User: The target is the protein component of bacterial ribonuclease P: MQFSSALKFNHVFRRLYAKGNSCANRYLVVYCHRNGTQKNRVGLTVGAKLGHAVERNRLRRRLREIYRLHEGQFSRGYDIVVVARAAAMQAPYRQLEGAYLCLAEKLSIYAREAQTETKDT

The starting binder is a nanobody: EVQVVESGGGLVQPGGSLRLSCAASGFTLDSGRYINGWYRQAPGNQHERVAIIYPGDITDYPDSVKGRFTISRDNAKNTGYLQMNSLKSEDTAVYYCATSEIGYSRPSYTYWGQGTQVTVSS

How does it sit on the target?

Advisor: Its CDR2 lies against a target helix. Binder Y54, P55 and I58 cover the surface around target G98 and C102, Y54 hydrogen-bonds to target E105, and binder D60 forms a salt bridge with target K106. In CDR1, the G32 backbone hydrogen-bonds to target R94, while CDR3 reaches target L69, H70, Q73 and R112. Numbering is sequential along each chain, with no antibody scheme. All structures and outcomes here are computed predictions, untested by experiment.

User: Taking that design as the parent, G56L with I58V would impair predicted recognition of the target. True?

Advisor: True, predicted recognition is severely impaired. In the parent, binder G56 grazes target R94 and Q95, and binder I58 rests on target Y27, G98, A99 and C102. The variant has no reliable pose. Leucine may crowd the helix while valine gives up packing, but their effects cannot be separated.

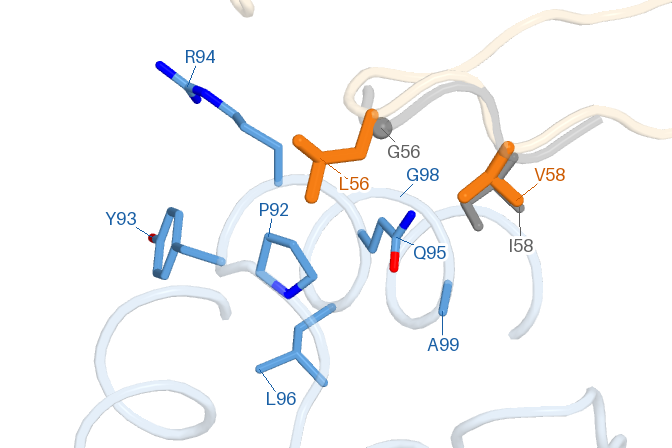
G56L and I58V on the parent's pose near target R94, Q95 and G98, with old side chains gray, new ones orange and target residues blue. Only one of the repeated predictions is pictured each time, with dashes for its possible hydrogen bonds; a bond that most other predictions lack is treated as absent in the text.

User: Does the G56L, I102R variant represent an improvement in modelled binding?

Advisor: No, a large predicted regression. I102 in CDR3 originally lies against target H70, and the variant cannot be placed with confidence. Arginine puts a long, charged side chain at a packing contact, though G56L could account for the loss by itself.

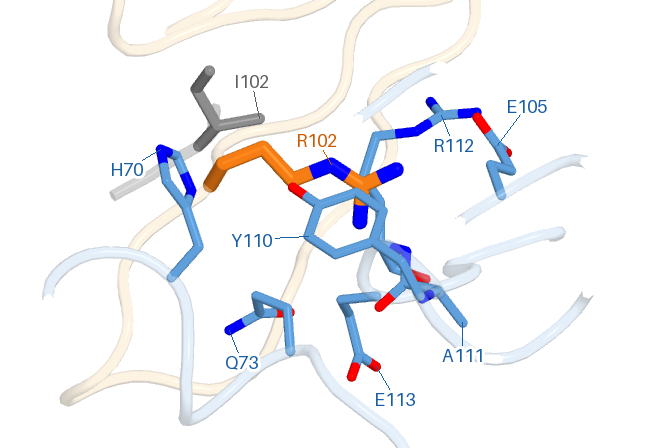
I102R on the parent's pose, near target H70, Q73 and E105.

User: Is G32S predicted to be a gain-of-affinity substitution?

Advisor: No, predicted affinity falls sharply. Binder G32 bonds to target R94 through its backbone, which serine could in principle also do. Serine may shift the loop's preferred shape in this parent, but without a dependable pose the contacts leave the loss unexplained.

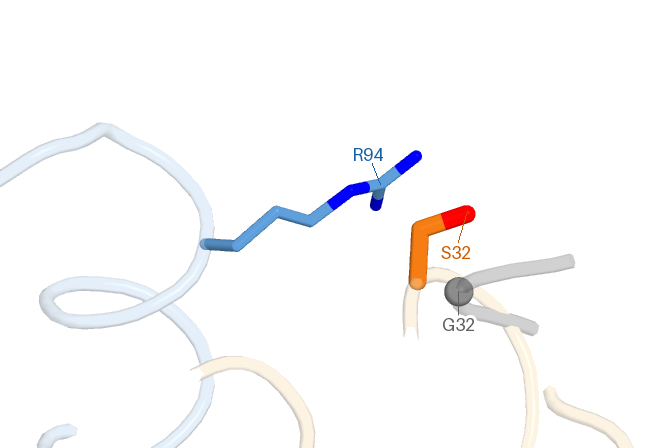
G32S on the parent's pose, beside target R94.

User: If we introduce Y109E, should we expect the binder to improve?

Advisor: No, expect a decline. Y109 in CDR3 only brushes target E113, and the variant's placement is uncertain. Swapping an aromatic ring for a negative charge beside that glutamate could cause repulsion.

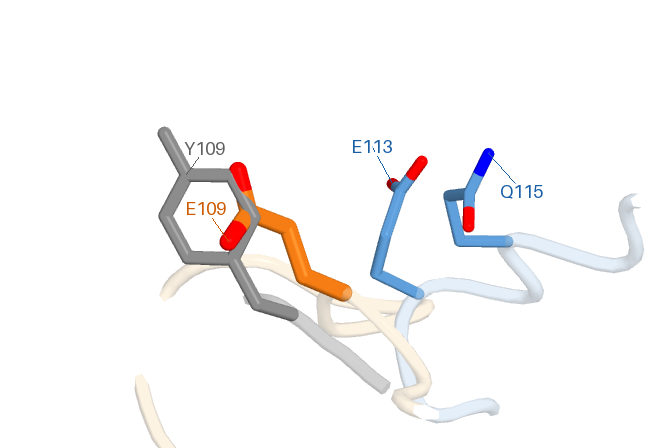
Y109E on the parent's pose, near target E113 and Q115.

User: Is the interaction likely to be reinforced by I58E?

Advisor: No, it is predicted to be badly undermined. Binder I58 covers a largely nonpolar patch formed by target Y27, G98, A99 and C102. With glutamate no clear pose emerges, probably because burying a carboxylate there strips away its water without supplying an opposite charge.

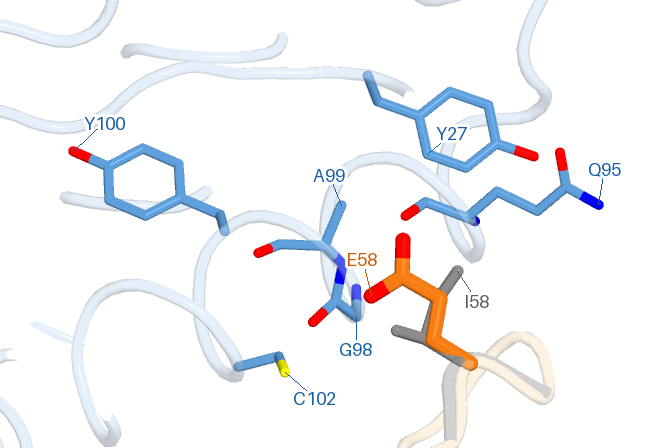
I58E on the parent's pose, facing target Y27, G98, A99 and C102.

User: S108H would impair recognition in the predictions. True?

Advisor: True, modelled recognition is greatly impaired. S108 in CDR3 hydrogen-bonds to target Q73, whereas the variant finds no convincing fit. Histidine can also form hydrogen bonds, but its ring may be too large to reproduce the geometry of a short hydroxyl side chain.

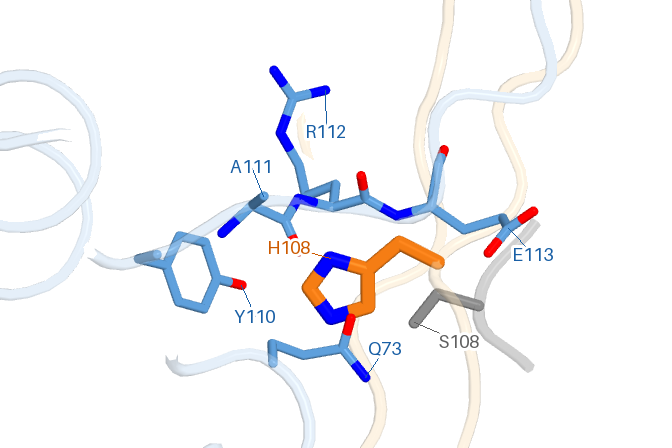
S108H on the parent's pose, near target Q73, Y110 and R112.

User: Does P55W with R106L represent an improvement in predicted binding?

Advisor: No, a steep computed regression. Binder P55 sits on target G98, and binder R106 on target G72; the new contacts are unresolved. Glycine lets a partner approach the helix closely, so tryptophan may lack room opposite G98, although either substitution could contribute.

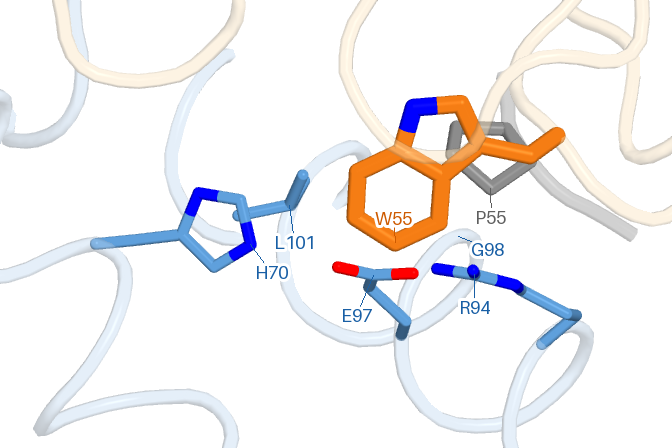
P55W on the parent's pose, near target E97, G98 and L101.

User: Would G32W be expected to gain affinity?

Advisor: No, expected affinity is much lower. The parent's backbone bond to target R94 brings this position close to the helix, and the variant has no trustworthy pose. A bulky indole could obstruct that approach or distort CDR1.

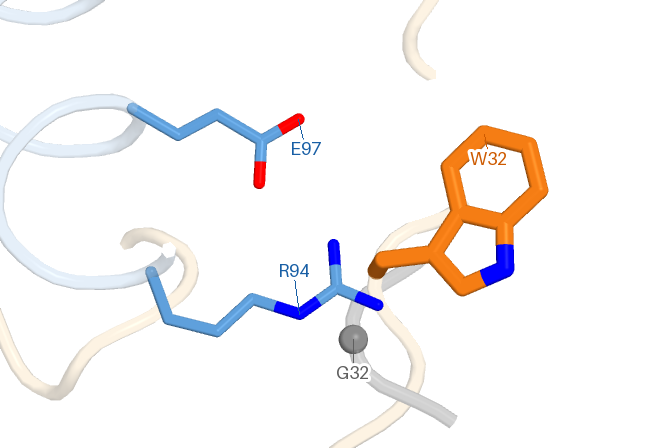
G32W on the parent's pose, beside target R94 and E97.

User: If we introduce R106L alone, should we expect improvement?

Advisor: No, expect a decline. Binder R106 leans on target G72, and where leucine would sit is unclear. Arginine's reach and polarity may suit this spot better. The loss is milder than when P55W accompanies it, suggesting that the tryptophan does additional harm.

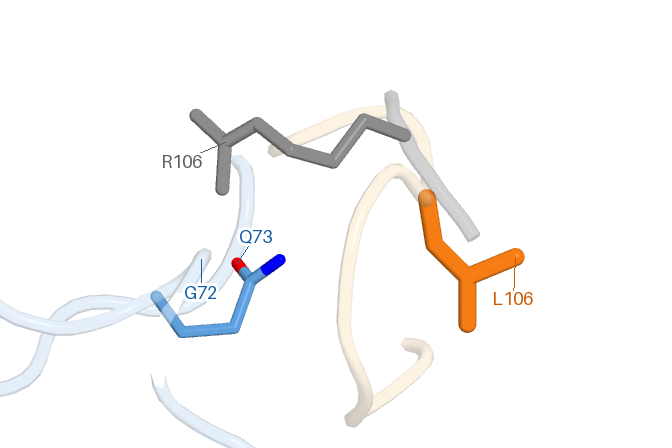
R106L on the parent's pose, near target G72 and Q73.

User: Are S100P and G103L together likely to reinforce the interaction?

Advisor: No, they are predicted to undermine it. Binder S100 hydrogen-bonds to and rests against target R112, while binder G103 skims target L69, H70 and Q73. The variant's pose is unsettled. Proline removes the hydroxyl and constrains the backbone, and leucine adds bulk, so either might disturb CDR3.

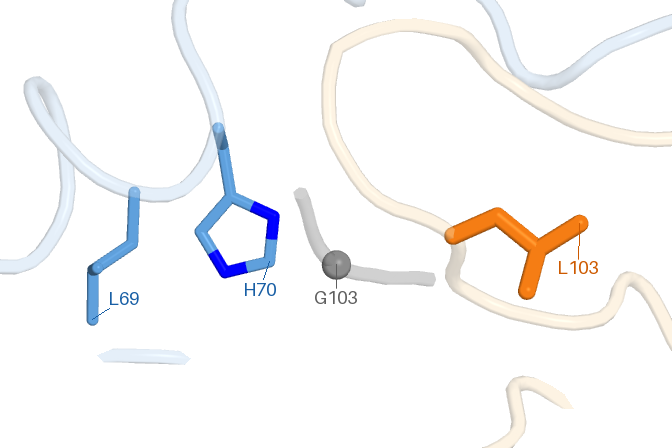
G103L on the parent's pose, near target L69 and H70.

User: D60W would impair modelled recognition. True?

Advisor: True, recognition is predicted to suffer. Binder D60 touches target C102 and pairs with target K106. The variant yields no firm pose, and since tryptophan cannot form that salt bridge, the missing charge is a plausible cause. The starting design remains the parent.

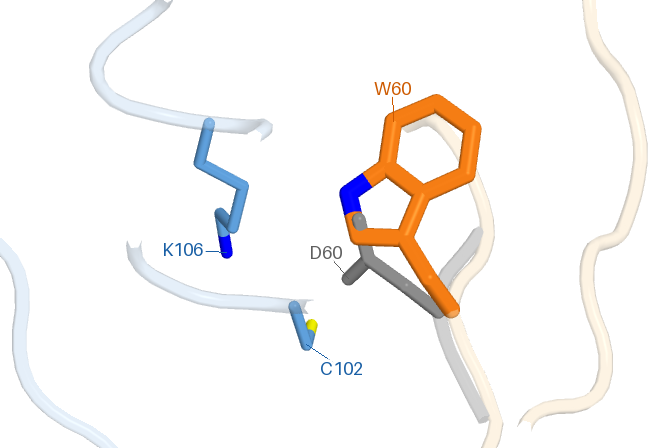
D60W on the parent's pose, beside target C102 and K106.

User: Does the G32S, S100R variant represent an improvement in computed binding?

Advisor: Yes, a large predicted improvement. Binder position 100 trades its contacts with target R112 for a salt bridge with target E105. Binder S32 only grazes target R94 and E97, without the earlier backbone bond. The pose shifts: the binder's G103 backbone gains a hydrogen bond to target Q73, and binder I35 leaves target R112.

Because G32S alone fares so poorly, the new charge pair probably drives the gain. Whether serine helps alongside it is unknown. Both substitutions are carried forward in the new parent.

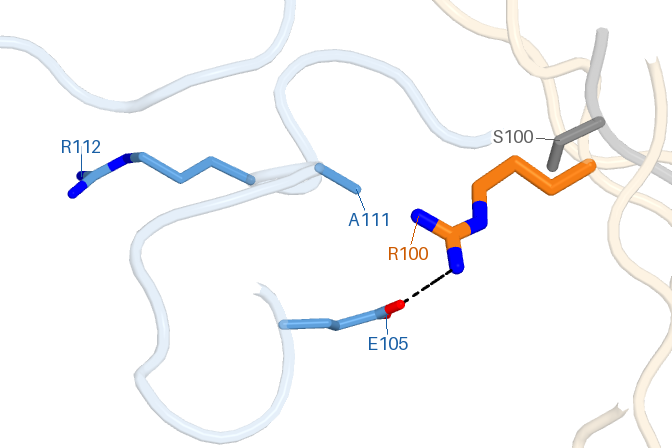
S100R with target E105, A111 and R112.

User: On this parent, is G56D a predicted gain-of-affinity substitution?

Advisor: No, it greatly reduces predicted affinity. Binder G56 lightly touches target R94 and Q95. Aspartate might seem a good partner for that arginine, yet the variant has no reliable placement. The position may have little room for a side chain, or need backbone angles that favor glycine.

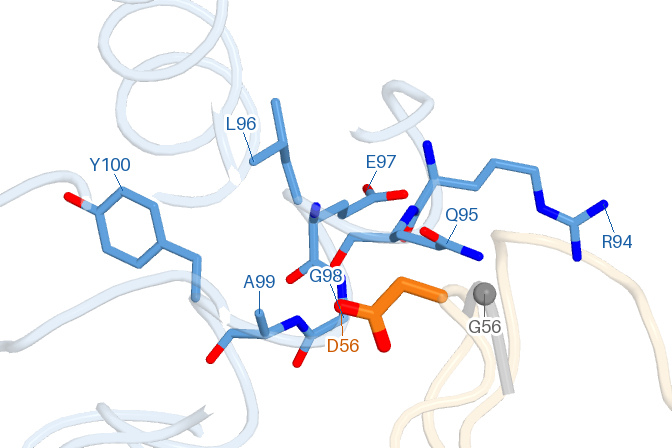
G56D on the parent's pose, near target R94, Q95 and G98.

User: If we introduce P55L and Y109K, should we expect a better binder?

Advisor: No, expect a steep decline. The binder adopts a different pose. Where its P55 rests on target G98 in the parent, L55 lies against target V29 and makes a backbone hydrogen bond to target Y31. Binder Y109 brushes target Q115, but K109 has no lasting contact. The new contacts apparently fail to make up for the old arrangement, though neither substitution can be singled out.

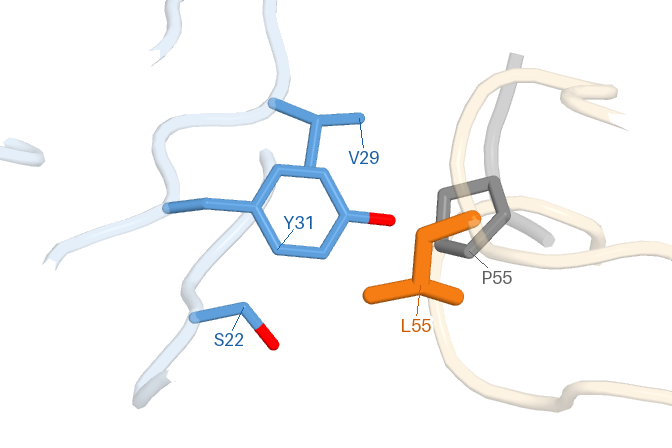
P55L near target S22, V29 and Y31, with the parent laid onto the variant's pose.

User: Is the interaction likely to be reinforced by I58N with T110N?

Advisor: No, it is predicted to be much weaker. Binder I58 covers the patch around target A99, while binder T110 barely reaches target E117 and T118. The variant's contacts are uncertain. A polar amide on that nonpolar patch is the likelier problem, echoing I58E, but it is not isolated here.

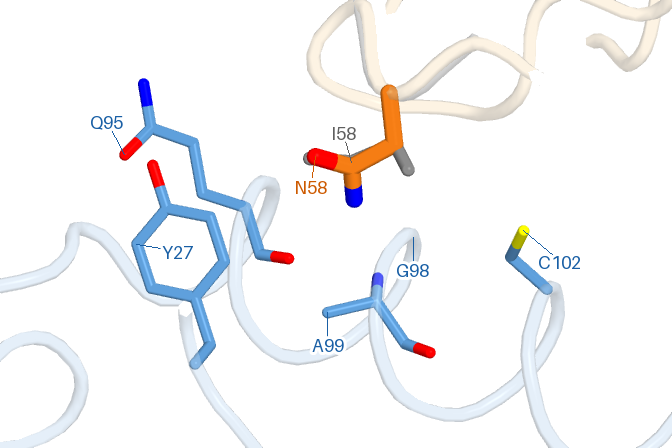
I58N on the parent's pose, facing target Y27, A99 and C102.

User: G56H with Y104F would impair predicted recognition. True?

Advisor: True, and the predicted loss is large. Binder G56 sits by target R94 and Q95, binder Y104 lies on target L69, and the variant lacks a credible pose. Histidine fits the pattern of poor results whenever G56 is replaced, although losing the tyrosine hydroxyl may also matter.

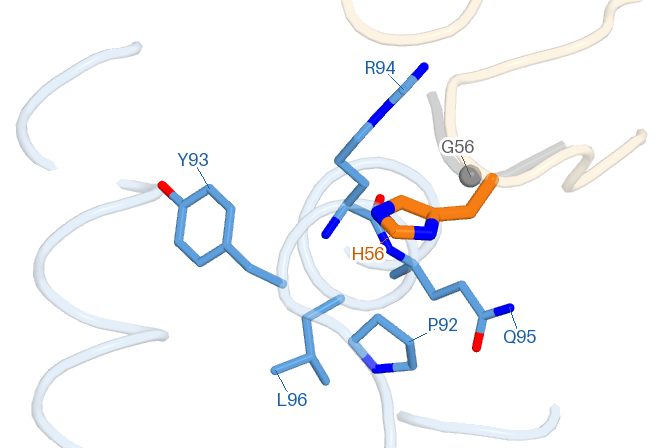
G56H on the parent's pose, near target Y93, R94 and Q95.

User: Does the S105G variant represent an improvement in modelled binding?

Advisor: Yes, a predicted improvement. This CDR3 position makes little contact either way, grazing target Q73 as serine and target L69 as glycine. Elsewhere, binder Y104 gains a hydrogen bond to target E97 and binder I58 adds packing against target Q95, while the bond from binder G103 to target Q73 is lost. Glycine's flexibility may let the loop seat its neighbor better. This variant becomes the parent.

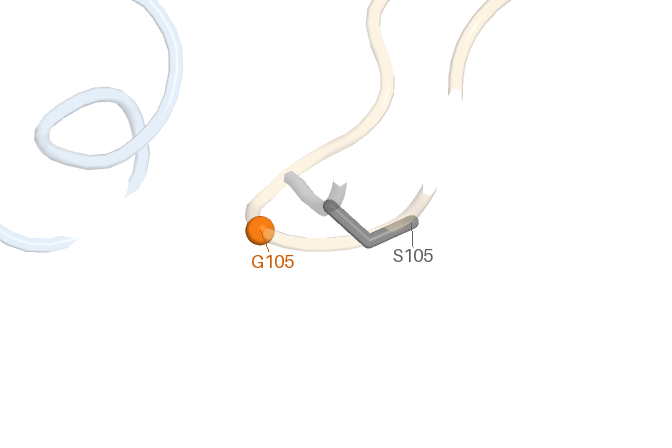
S105G, with no target residue close enough to be drawn.

User: Is P55K with I58N predicted to gain affinity?

Advisor: No, computed affinity drops heavily. In the parent, binder P55 contacts target E97 and G98, and binder I58 spans target Y27, Q95, G98, A99 and C102. No dependable pose remains. Even with target E97 nearby for lysine, two polar replacements probably sacrifice too much close packing; their separate shares are unknown.

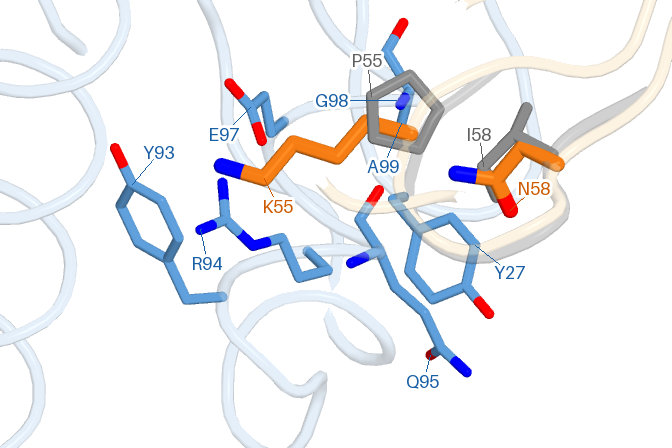
P55K and I58N on the parent's pose, near target Y27, Q95, E97 and G98.

User: Which design ranks highest, and what does this target want from a binder?

Advisor: The best design carries G32S, S100R and S105G, ranks far above the start and has a confidently predicted interface: EVQVVESGGGLVQPGGSLRLSCAASGFTLDSSRYINGWYRQAPGNQHERVAIIYPGDITDYPDSVKGRFTISRDNAKNTGYLQMNSLKSEDTAVYYCATREIGYGRPSYTYWGQGTQVTVSS

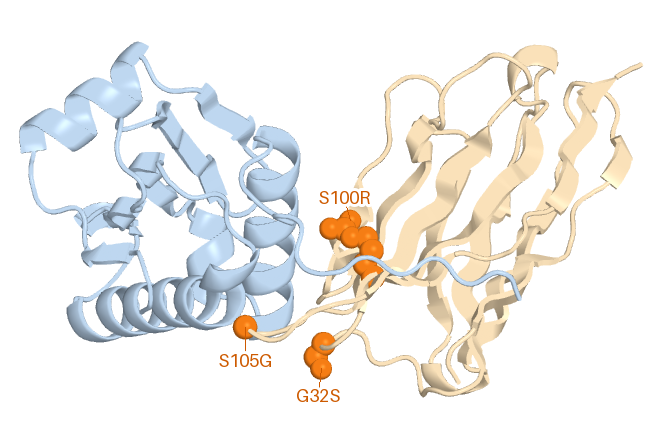
The whole final complex, with the target pale blue, the binder pale orange and side chains that differ from the start as orange spheres.

The predictions favor close, mostly nonpolar packing on the target helix around G98 and C102, supplied by the binder's aromatic Y54, compact P55 and branched I58. Complementary charges sit beside this patch: binder D60 pairs with target K106, and binder R100 with target E105, which also accepts a hydrogen bond from binder Y54.

In CDR3, hydrophobic I102 and aromatic Y104 cover target H70, with Y104 also touching target L69 and bonding to target E97. Glycine is favored at binder positions 56 and 105 despite making little contact. Binder Y109, Y111 and several framework residues also meet the target's tail, from E117 to T121, though the value of those contacts is not isolated.

The predictions argue against polar or charged replacements for binder I58, added bulk at binder positions 55, 56 and 108, and removal of the D60 charge. They also favor judging substitutions in context, since G32S fares badly alone yet belongs to the best design, where binder R100 reaches target E105.